# Substitutions in a nanobody against a Shewanella DUF2383 protein

The target is a DUF2383 domain-containing protein from Shewanella: MTSNVAQHQTELSADIKLVNELIELTQTGVDFYTRANTTVDDYSLKRIFIAQIKTYQGMLARFRQLLAQTLQQMGSHIGAHSVPPSQTRPYADVDALLIKQQLADALAVLCELERQRLNHLKQLIKKANHPRLISQLAEDIAWLQIHLDTLHLRSQAL

The starting nanobody, numbered sequentially along its chain, is: QVQLVESGGGLVQAGGSLRLSCTASGYSIRFFVMAWYRQAPGKERELVAAISRRGGTKYADSVKGRFTISRDNTKNTVSLQMDSLKPEDTAVYYCNAINFDVRELVLRNFWGQGTQVTVSS

This is the structural model for those sequences.
Amino acid sequence: MTSNVAQHQTELSADIKLVNELIELTQTGVDFYTRANTTVDDYSLKRIFIAQIKTYQGMLARFRQLLAQTLQQMGSHIGAHSVPPSQTRPYADVDALLIKQQLADALAVLCELERQRLNHLKQLIKKANHPRLISQLAEDIAWLQIHLDTLHLRSQAL
Amino acid sequence: QVQLVESGGGLVQAGGSLRLSCTASGYSIRFFVMAWYRQAPGKERELVAAISRRGGTKYADSVKGRFTISRDNTKNTVSLQMDSLKPEDTAVYYCNAINFDVRELVLRNFWGQGTQVTVSS
């Protein structure tokens, strides 16, 4: 009995940490594609970026809902699980290339970055204990692969 | 290994309809996100429609209201009903299946060979 309670609390705590990582990864993506959409003039790219924003926004909403539910199960220790915002700027090189109007180079760098971020997401799913989170992430990975394929096709056309 | 076979393409007059079908073998599509892409001559391949494992759909703006994606997991088939066809819908249409296998930690990404759709004026 006691070991099952301790294991359950450990799994809930690990899942909160994981969901916070997912929220940051997803929010960073929303922020970048929003900036990129206002920077590019290419309507085909604007459509691609908007689709990516919508996917990330849907993911973000689900992760925040799951975080709230998980924290409620732990008895409202919200402050103990607050993580400061990351200062990492993973899209900085892409931002710079887009501002310089070096679109082909920007898309090549972006494709590789999104591949790396998707690989990171695949590794994060290994840490998930909650079956609903695992199932949601598996589908999210499939949709993000669709977006990566679409972006790659557009990049090759430049 | 998954094999995807498209069918139902052909020649149709503008305003007409076609129903594309994609049948998978070697694996159940139950666990896959299924999609249709198209590629017109001289253009890049583009996403047309996608359907989640549980039936949620997404459509390119250019086909919304005219095209309907659906899946039948018991027949291992995904379909694209294309109504109110326009000459600009002329393309090779490709079936795509994507699954992230959480047990093996492997992304599976399969493509069909394509089926030609030609819409004449």

Every structure and effect on binding here is computed rather than measured, with each verdict resting on how a structure prediction model rates the interface.

## F100W/L107S

The calculation strongly disfavors F100W/L107S in CDR3, so the starting nanobody remains the baseline. There, F100 lies against the target's K122, I125, A138 and I141, and L107 meets the target's K122 and Q145. The new design cannot be placed reliably on the target. Either the larger ring or the loss of leucine's nonpolar surface could be responsible.

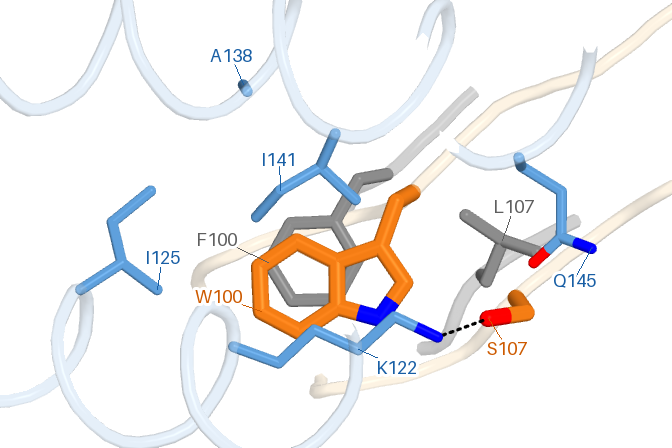
F100W/L107S with target K122, I125, A138, I141 and Q145, showing old side chains in gray, new ones in orange and target residues in blue. Throughout, dashed lines are the polar contacts of just the one model drawn; some don't hold up in repeat predictions, and the text doesn't count them.

## I51G/R53L

Predicted binding is essentially unchanged by I51G/R53L in CDR2, and the baseline stays. Leucine gives up R53's hydrogen bonds to target S135 and its salt bridge to target E139, while position 51 only grazes target W143 either way. The binder's neighboring residues may compensate: S52 gains a hydrogen bond to E139, and R54 takes over the salt bridge.

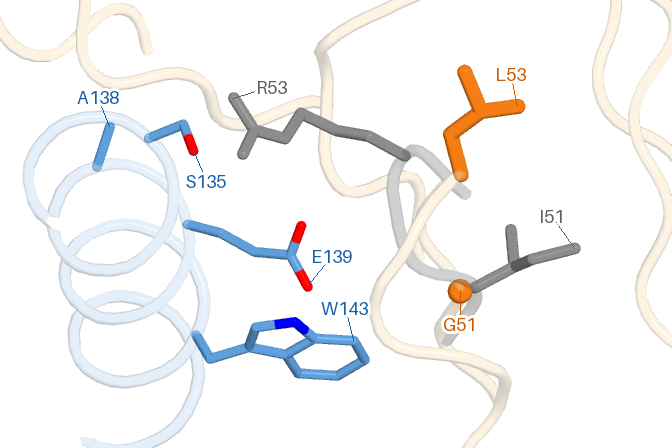
I51G/R53L beside target S135, A138, E139 and W143.

## S52K/K58Q

The CDR2 pair S52K/K58Q is favored by the calculation and becomes the baseline. K52 keeps serine's contact with target W143 and also reaches target E139, putting a positive side chain beside a negative one. Q58 stays against W143 but trades lysine's hydrogen bond with target T55 for one with target H147. The binder's R53 also gains a backbone hydrogen bond to E139, although some framework packing is lost. Either substitution, or both, could account for the gain.

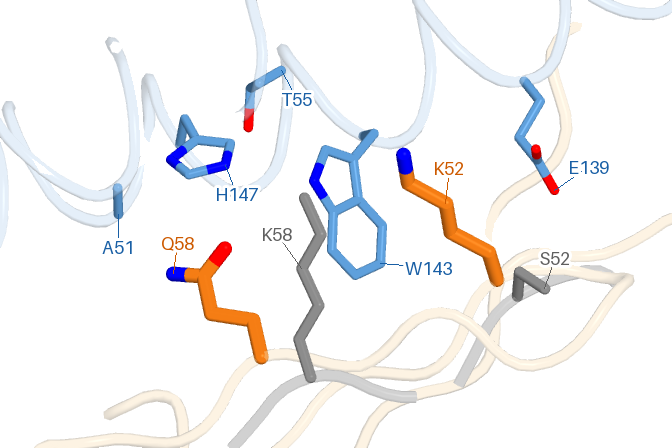
S52K/K58Q with target A51, T55, E139, W143 and H147.

## A50R/R54Y

With A50R/R54Y in CDR2, predicted binding is much weaker, and the pair is dropped. In the baseline, the binder's small A50 rests against target W143, and its R54 only brushes target E139. The new design yields no dependable complex. A long, charged arginine may not fit where alanine's methyl group sits, though the tyrosine could also contribute.

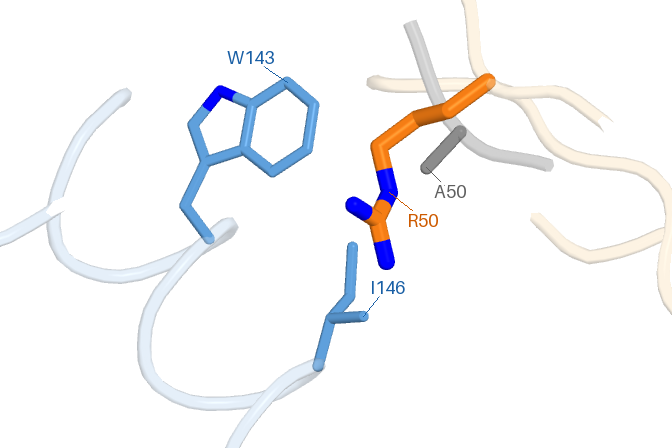
A50R near target W143 and I146.

## V33N/L107Y

V33N/L107Y is heavily disfavored and is not kept. Baseline V33, in CDR1, touches target A142 and W143, while L107 in CDR3 leans on target Q145. The prediction finds no convincing placement for the new design. Plausible costs are a polar amide in a nonpolar contact and a bulky ring in leucine's space.

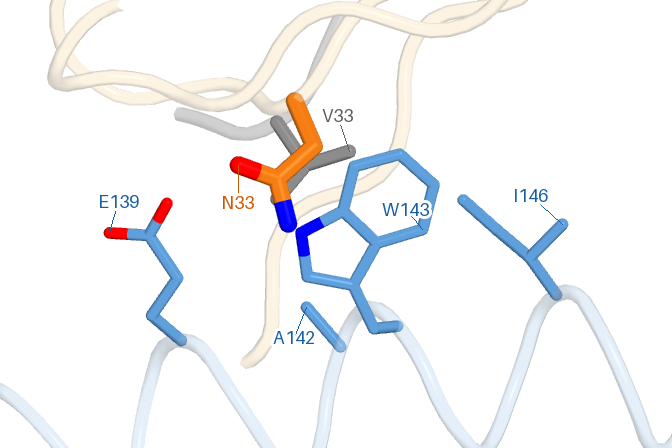
V33N among target E139, A142, W143 and I146.

## K52L/F100L

Predicted binding weakens sharply with K52L/F100L, leaving the baseline in place. In CDR2, L52 still touches target E139 and W143 but has no charge to complement the glutamate. In CDR3, L100 keeps target K122, A138 and I141 but loses phenylalanine's contact with I125. The binder's Q58 also loses its hydrogen bond to target H147. New polar contacts from binder E44 and N109 apparently do not make up the difference.

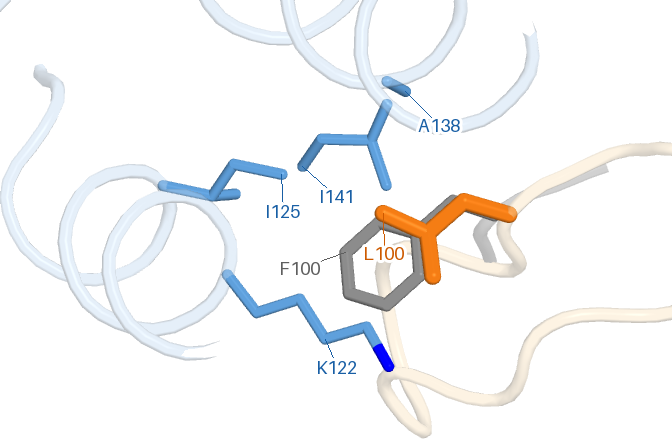
F100L with target K122, I125, A138 and I141.

## Q58S/F100W

The calculation rates Q58S/F100W about level with the baseline, which is retained. S58 in CDR2 still meets target W143 but lacks the hydrogen bond to target H147. W100 in CDR3 holds target K122, A138 and I141 while losing I125. Those two lost contacts thus seem dispensable here. Tryptophan's acceptance also casts suspicion on L107S in the earlier F100W/L107S design, although the backgrounds differ.

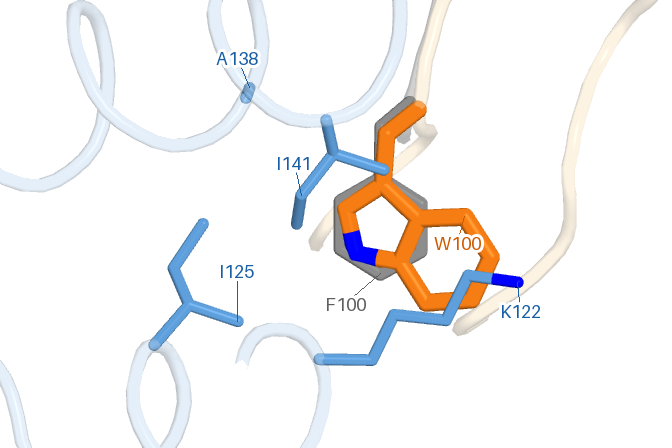
F100W with target K122, I125, A138 and I141.

## V33P/I98K

V33P/I98K makes little difference to predicted binding and is not carried forward. Proline in CDR1 preserves valine's contacts with target A142 and W143 and adds E139. K98 in CDR3 keeps target I146, exchanges A142 for Q145, and forms a salt bridge with target D149. Meanwhile, binder R53 loses its hydrogen bond to the backbone of target S135, so gains and losses may cancel.

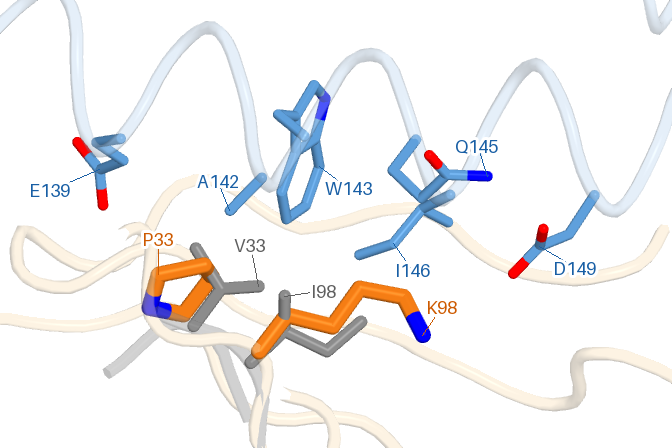
V33P/I98K alongside target E139, A142, W143, Q145, I146 and D149.

## A50W/F100I

Much weaker predicted binding rules out A50W/F100I. The design has no trustworthy docked arrangement, so only the old contacts offer clues. Tryptophan adds considerable bulk where A50 in CDR2 meets target W143. Isoleucine removes the CDR3 ring that spans target K122, I125, A138 and I141. Crowding at one site and poorer coverage at the other could both matter.

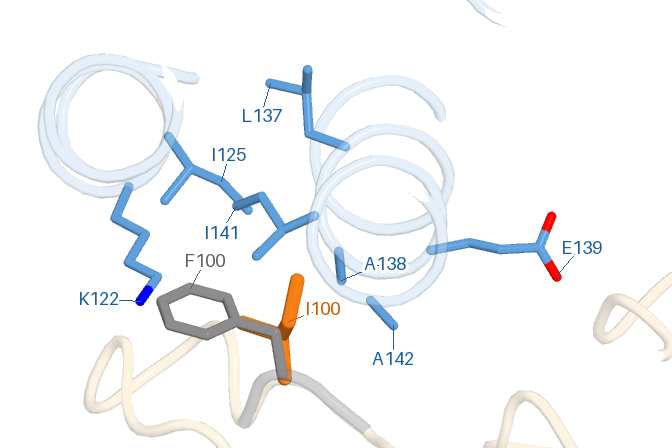
F100I, overlaid on the earlier design's pose, with target K122, I125, L137, A138, E139, I141 and A142.

## A50F/G56Y

The calculation disfavors A50F/G56Y by a wide margin, and the baseline holds. Both substitutions put aromatic rings in CDR2 near target W143, which A50 contacts directly and G56 only skims. Again the complex is too uncertain to interpret. Enlarging position 50 has now accompanied a large loss with several different partners, suggesting that room there is limited.

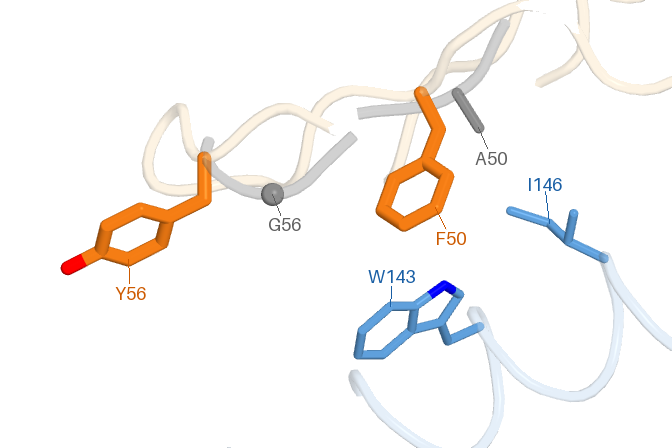
A50F/G56Y near target W143 and I146.

## R54Q/I98F

Predicted binding is weaker for R54Q/I98F, so it is set aside. Position 54 in CDR2 remains at the fringe of target E139 but loses its positive charge. F98 in CDR3 keeps target A142 and contacts Q145 in place of I146. Giving up that nonpolar partner may cost something, as may the reduced attraction to E139.

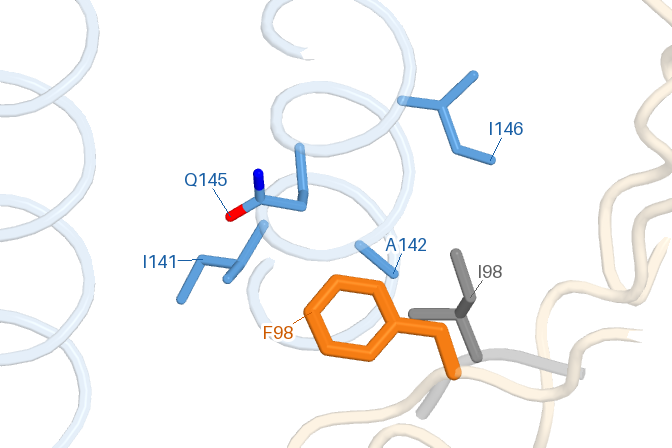
I98F with target I141, A142, Q145 and I146.

## L105N/L107I

L105N/L107I in CDR3 strengthens predicted binding and joins S52K/K58Q in the baseline. L105 lies against target K126, whereas N105 makes only glancing contact with target K122, Q123 and K126. I107 retains leucine's contact with target Q145, and binder V33 gains one with target E139. Asparagine may suit these polar surroundings, and isoleucine's branching may steady the loop. The contacts alone do not clearly explain the gain, especially as binder K64 now approaches the like-charged target K54.

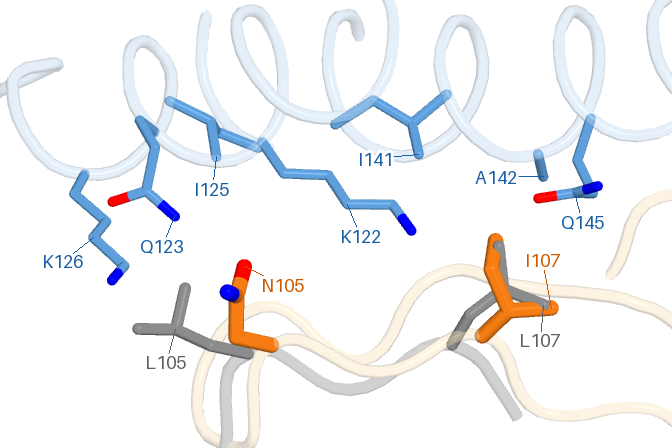
L105N/L107I with target K122, Q123, I125, K126, I141, A142 and Q145.

## G56Y/N99L

G56Y/N99L is neither favored nor disfavored, and the baseline is unchanged. Y56 in CDR2 makes a fuller contact with target W143 than glycine does, while position 99 in CDR3 still hardly reaches target A142. The added packing may be offset as binder K52 nears the positive target R62 and binder E44 leaves target L153. Tolerance of G56Y here points toward A50F as the likelier problem in A50F/G56Y.

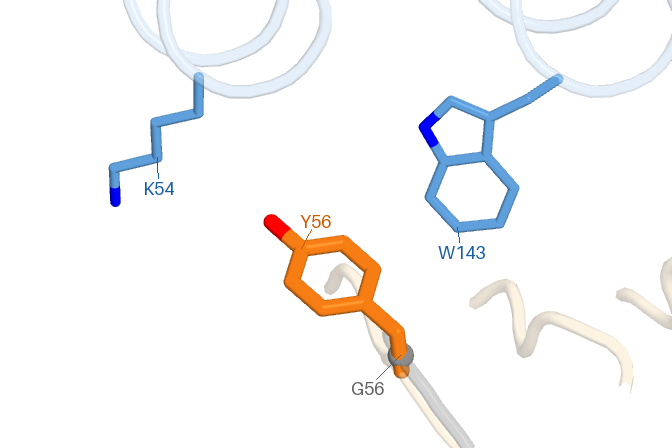
G56Y beside target K54 and W143.

## A50I/R54M

Predicted binding falls steeply with A50I/R54M in CDR2, and neither substitution is kept. I50 still touches target W143, while M54 loses arginine's faint contact with target E139. Binder Q58 loses its hydrogen bond to target H147, and binder D61 no longer nestles against target R47. This is consistent with extra bulk at position 50 shifting the neighboring interface, though the lost charge at 54 may contribute.

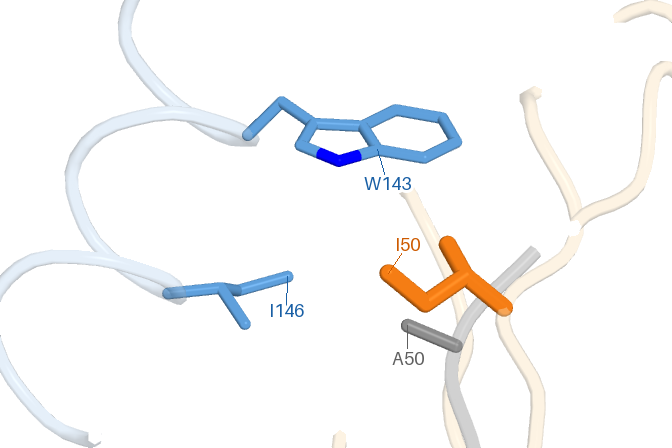
A50I near target W143 and I146.

## K52S/I107L

Restoring two starting residues with K52S/I107L is strongly disfavored, so K52 and I107 stay. S52 in CDR2 touches target W143 but no longer reaches E139. Binder R53 loses its backbone hydrogen bond to E139, and binder Q58 its bond to target H147. L107 in CDR3 keeps target Q145 and adds K122. The lost hydrogen bonds suggest that lysine helps organize CDR2, but its effect is not isolated.

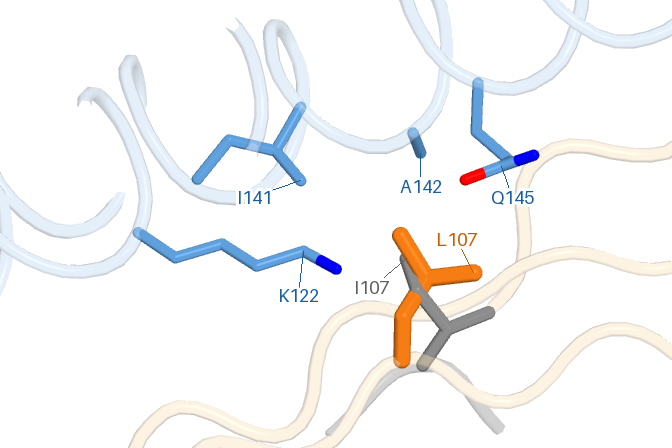
I107L with target K122, I141, A142 and Q145.

## R54Y/V102R

The R54Y/V102R design has weaker predicted binding and does not replace the baseline. Y54 in CDR2 remains marginal to target E139, and R102 in CDR3 meets target I125 and I134 just as valine does. The contacts therefore explain little. Chemistry offers a possibility: a positive charge is removed near a glutamate, and another is placed against two hydrophobic isoleucines.

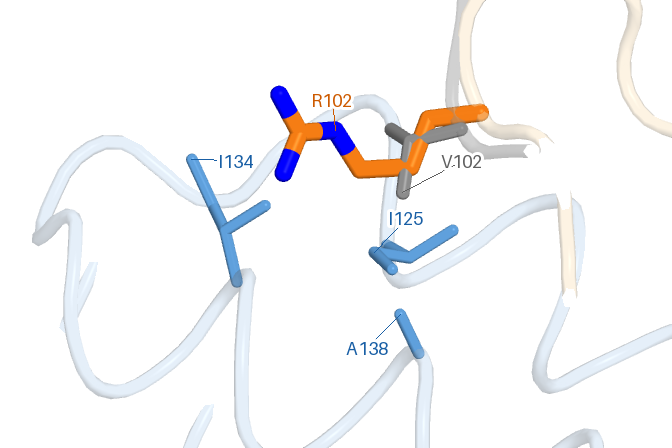
V102R with target I125, I134 and A138.

## V33T/I107L

The calculation disfavors V33T/I107L, and the baseline stands. T33 in CDR1 keeps target W143 but loses E139, while position 107 in CDR3 contacts target Q145 with either side chain. Threonine resembles valine with a hydroxyl replacing a methyl group, which may suit the tryptophan less well. The return to leucine could equally be responsible.

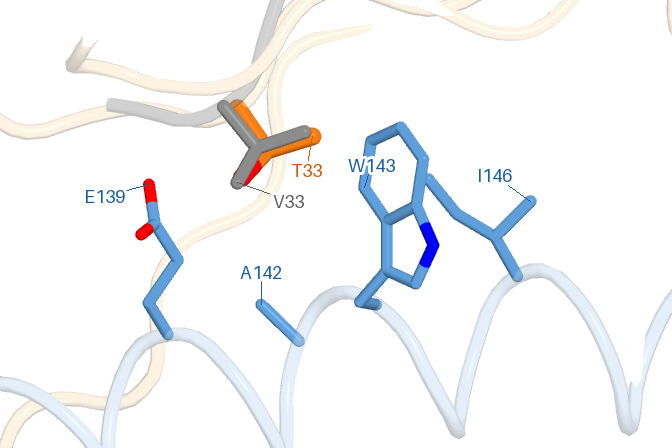
V33T among target E139, A142, W143 and I146.

## F100I/N105K

With F100I/N105K in CDR3, predicted binding is weaker, and the pair is not adopted. I100 retains target I125, A138 and I141 but loses K122. K105 reaches further than asparagine, hydrogen bonding to the backbone of target K126 and A128 and touching I134. These additions apparently fail to offset the losses, which include the aromatic ring and binder Q58's hydrogen bond to target H147.

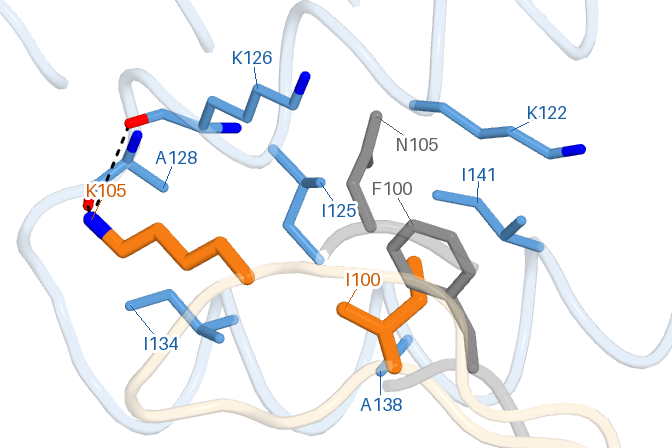
F100I/N105K with target K122, I125, K126, A128, I134, A138 and I141.

## S52K/K58Q/L105N/L107I

The best design overall carries S52K/K58Q/L105N/L107I. Its predicted binding is much stronger than the starting nanobody's, and its interface is modelled with confidence.

Its sequence is: QVQLVESGGGLVQAGGSLRLSCTASGYSIRFFVMAWYRQAPGKERELVAAIKRRGGTQYADSVKGRFTISRDNTKNTVSLQMDSLKPEDTAVYYCNAINFDVRENVIRNFWGQGTQVTVSS

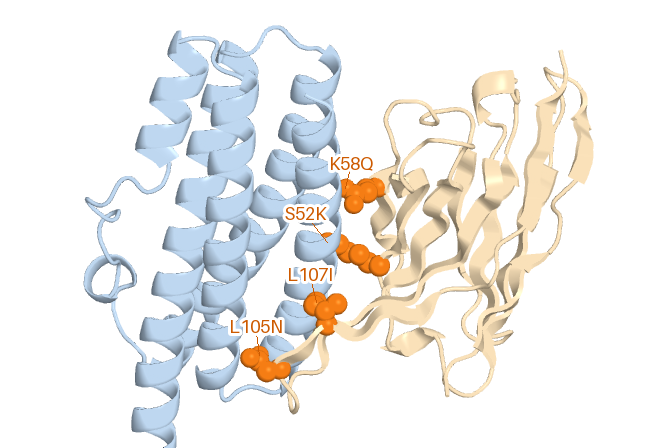
The final complex, with the target in pale blue, the binder in pale orange and the S52K/K58Q/L105N/L107I side chains as orange spheres.

## What the predictions favor against this target

Because substitutions come in pairs, preferences at single positions are inferences. Much of the modelled interface gathers around target W143, which binder positions 33, 50, 52 and 58 all touch. The predictions favor a compact nonpolar residue at 33, alanine at 50, and lysine at 52, within reach of target E139. Glutamine at 58 adds a hydrogen bond to target H147, though serine is tolerated. Binder R53 engages target S135 and E139, but appears replaceable when its neighbors take over at E139.

CDR3 covers a largely hydrophobic patch formed by target I125, I134, A138 and I141. Here the calculation prefers an aromatic residue at binder position 100 and valine over arginine at 102, with asparagine at 105 and isoleucine at 107 favored together nearby. Binder I98 and framework L47 cover target I146, while framework D61 forms a salt bridge with target R47.

The clearest thing to avoid is bulk at binder position 50, where every larger residue tried accompanies a large predicted loss. Designs are also disfavored when they carry a polar residue at 33, remove the lysine at 52, use leucine or isoleucine at 100, take away the arginine at 54, or put serine or tyrosine at 107. Extra hydrogen bonds and salt bridges do not by themselves ensure stronger predicted binding, so preserving the fit around target W143 and the hydrophobic patch comes first.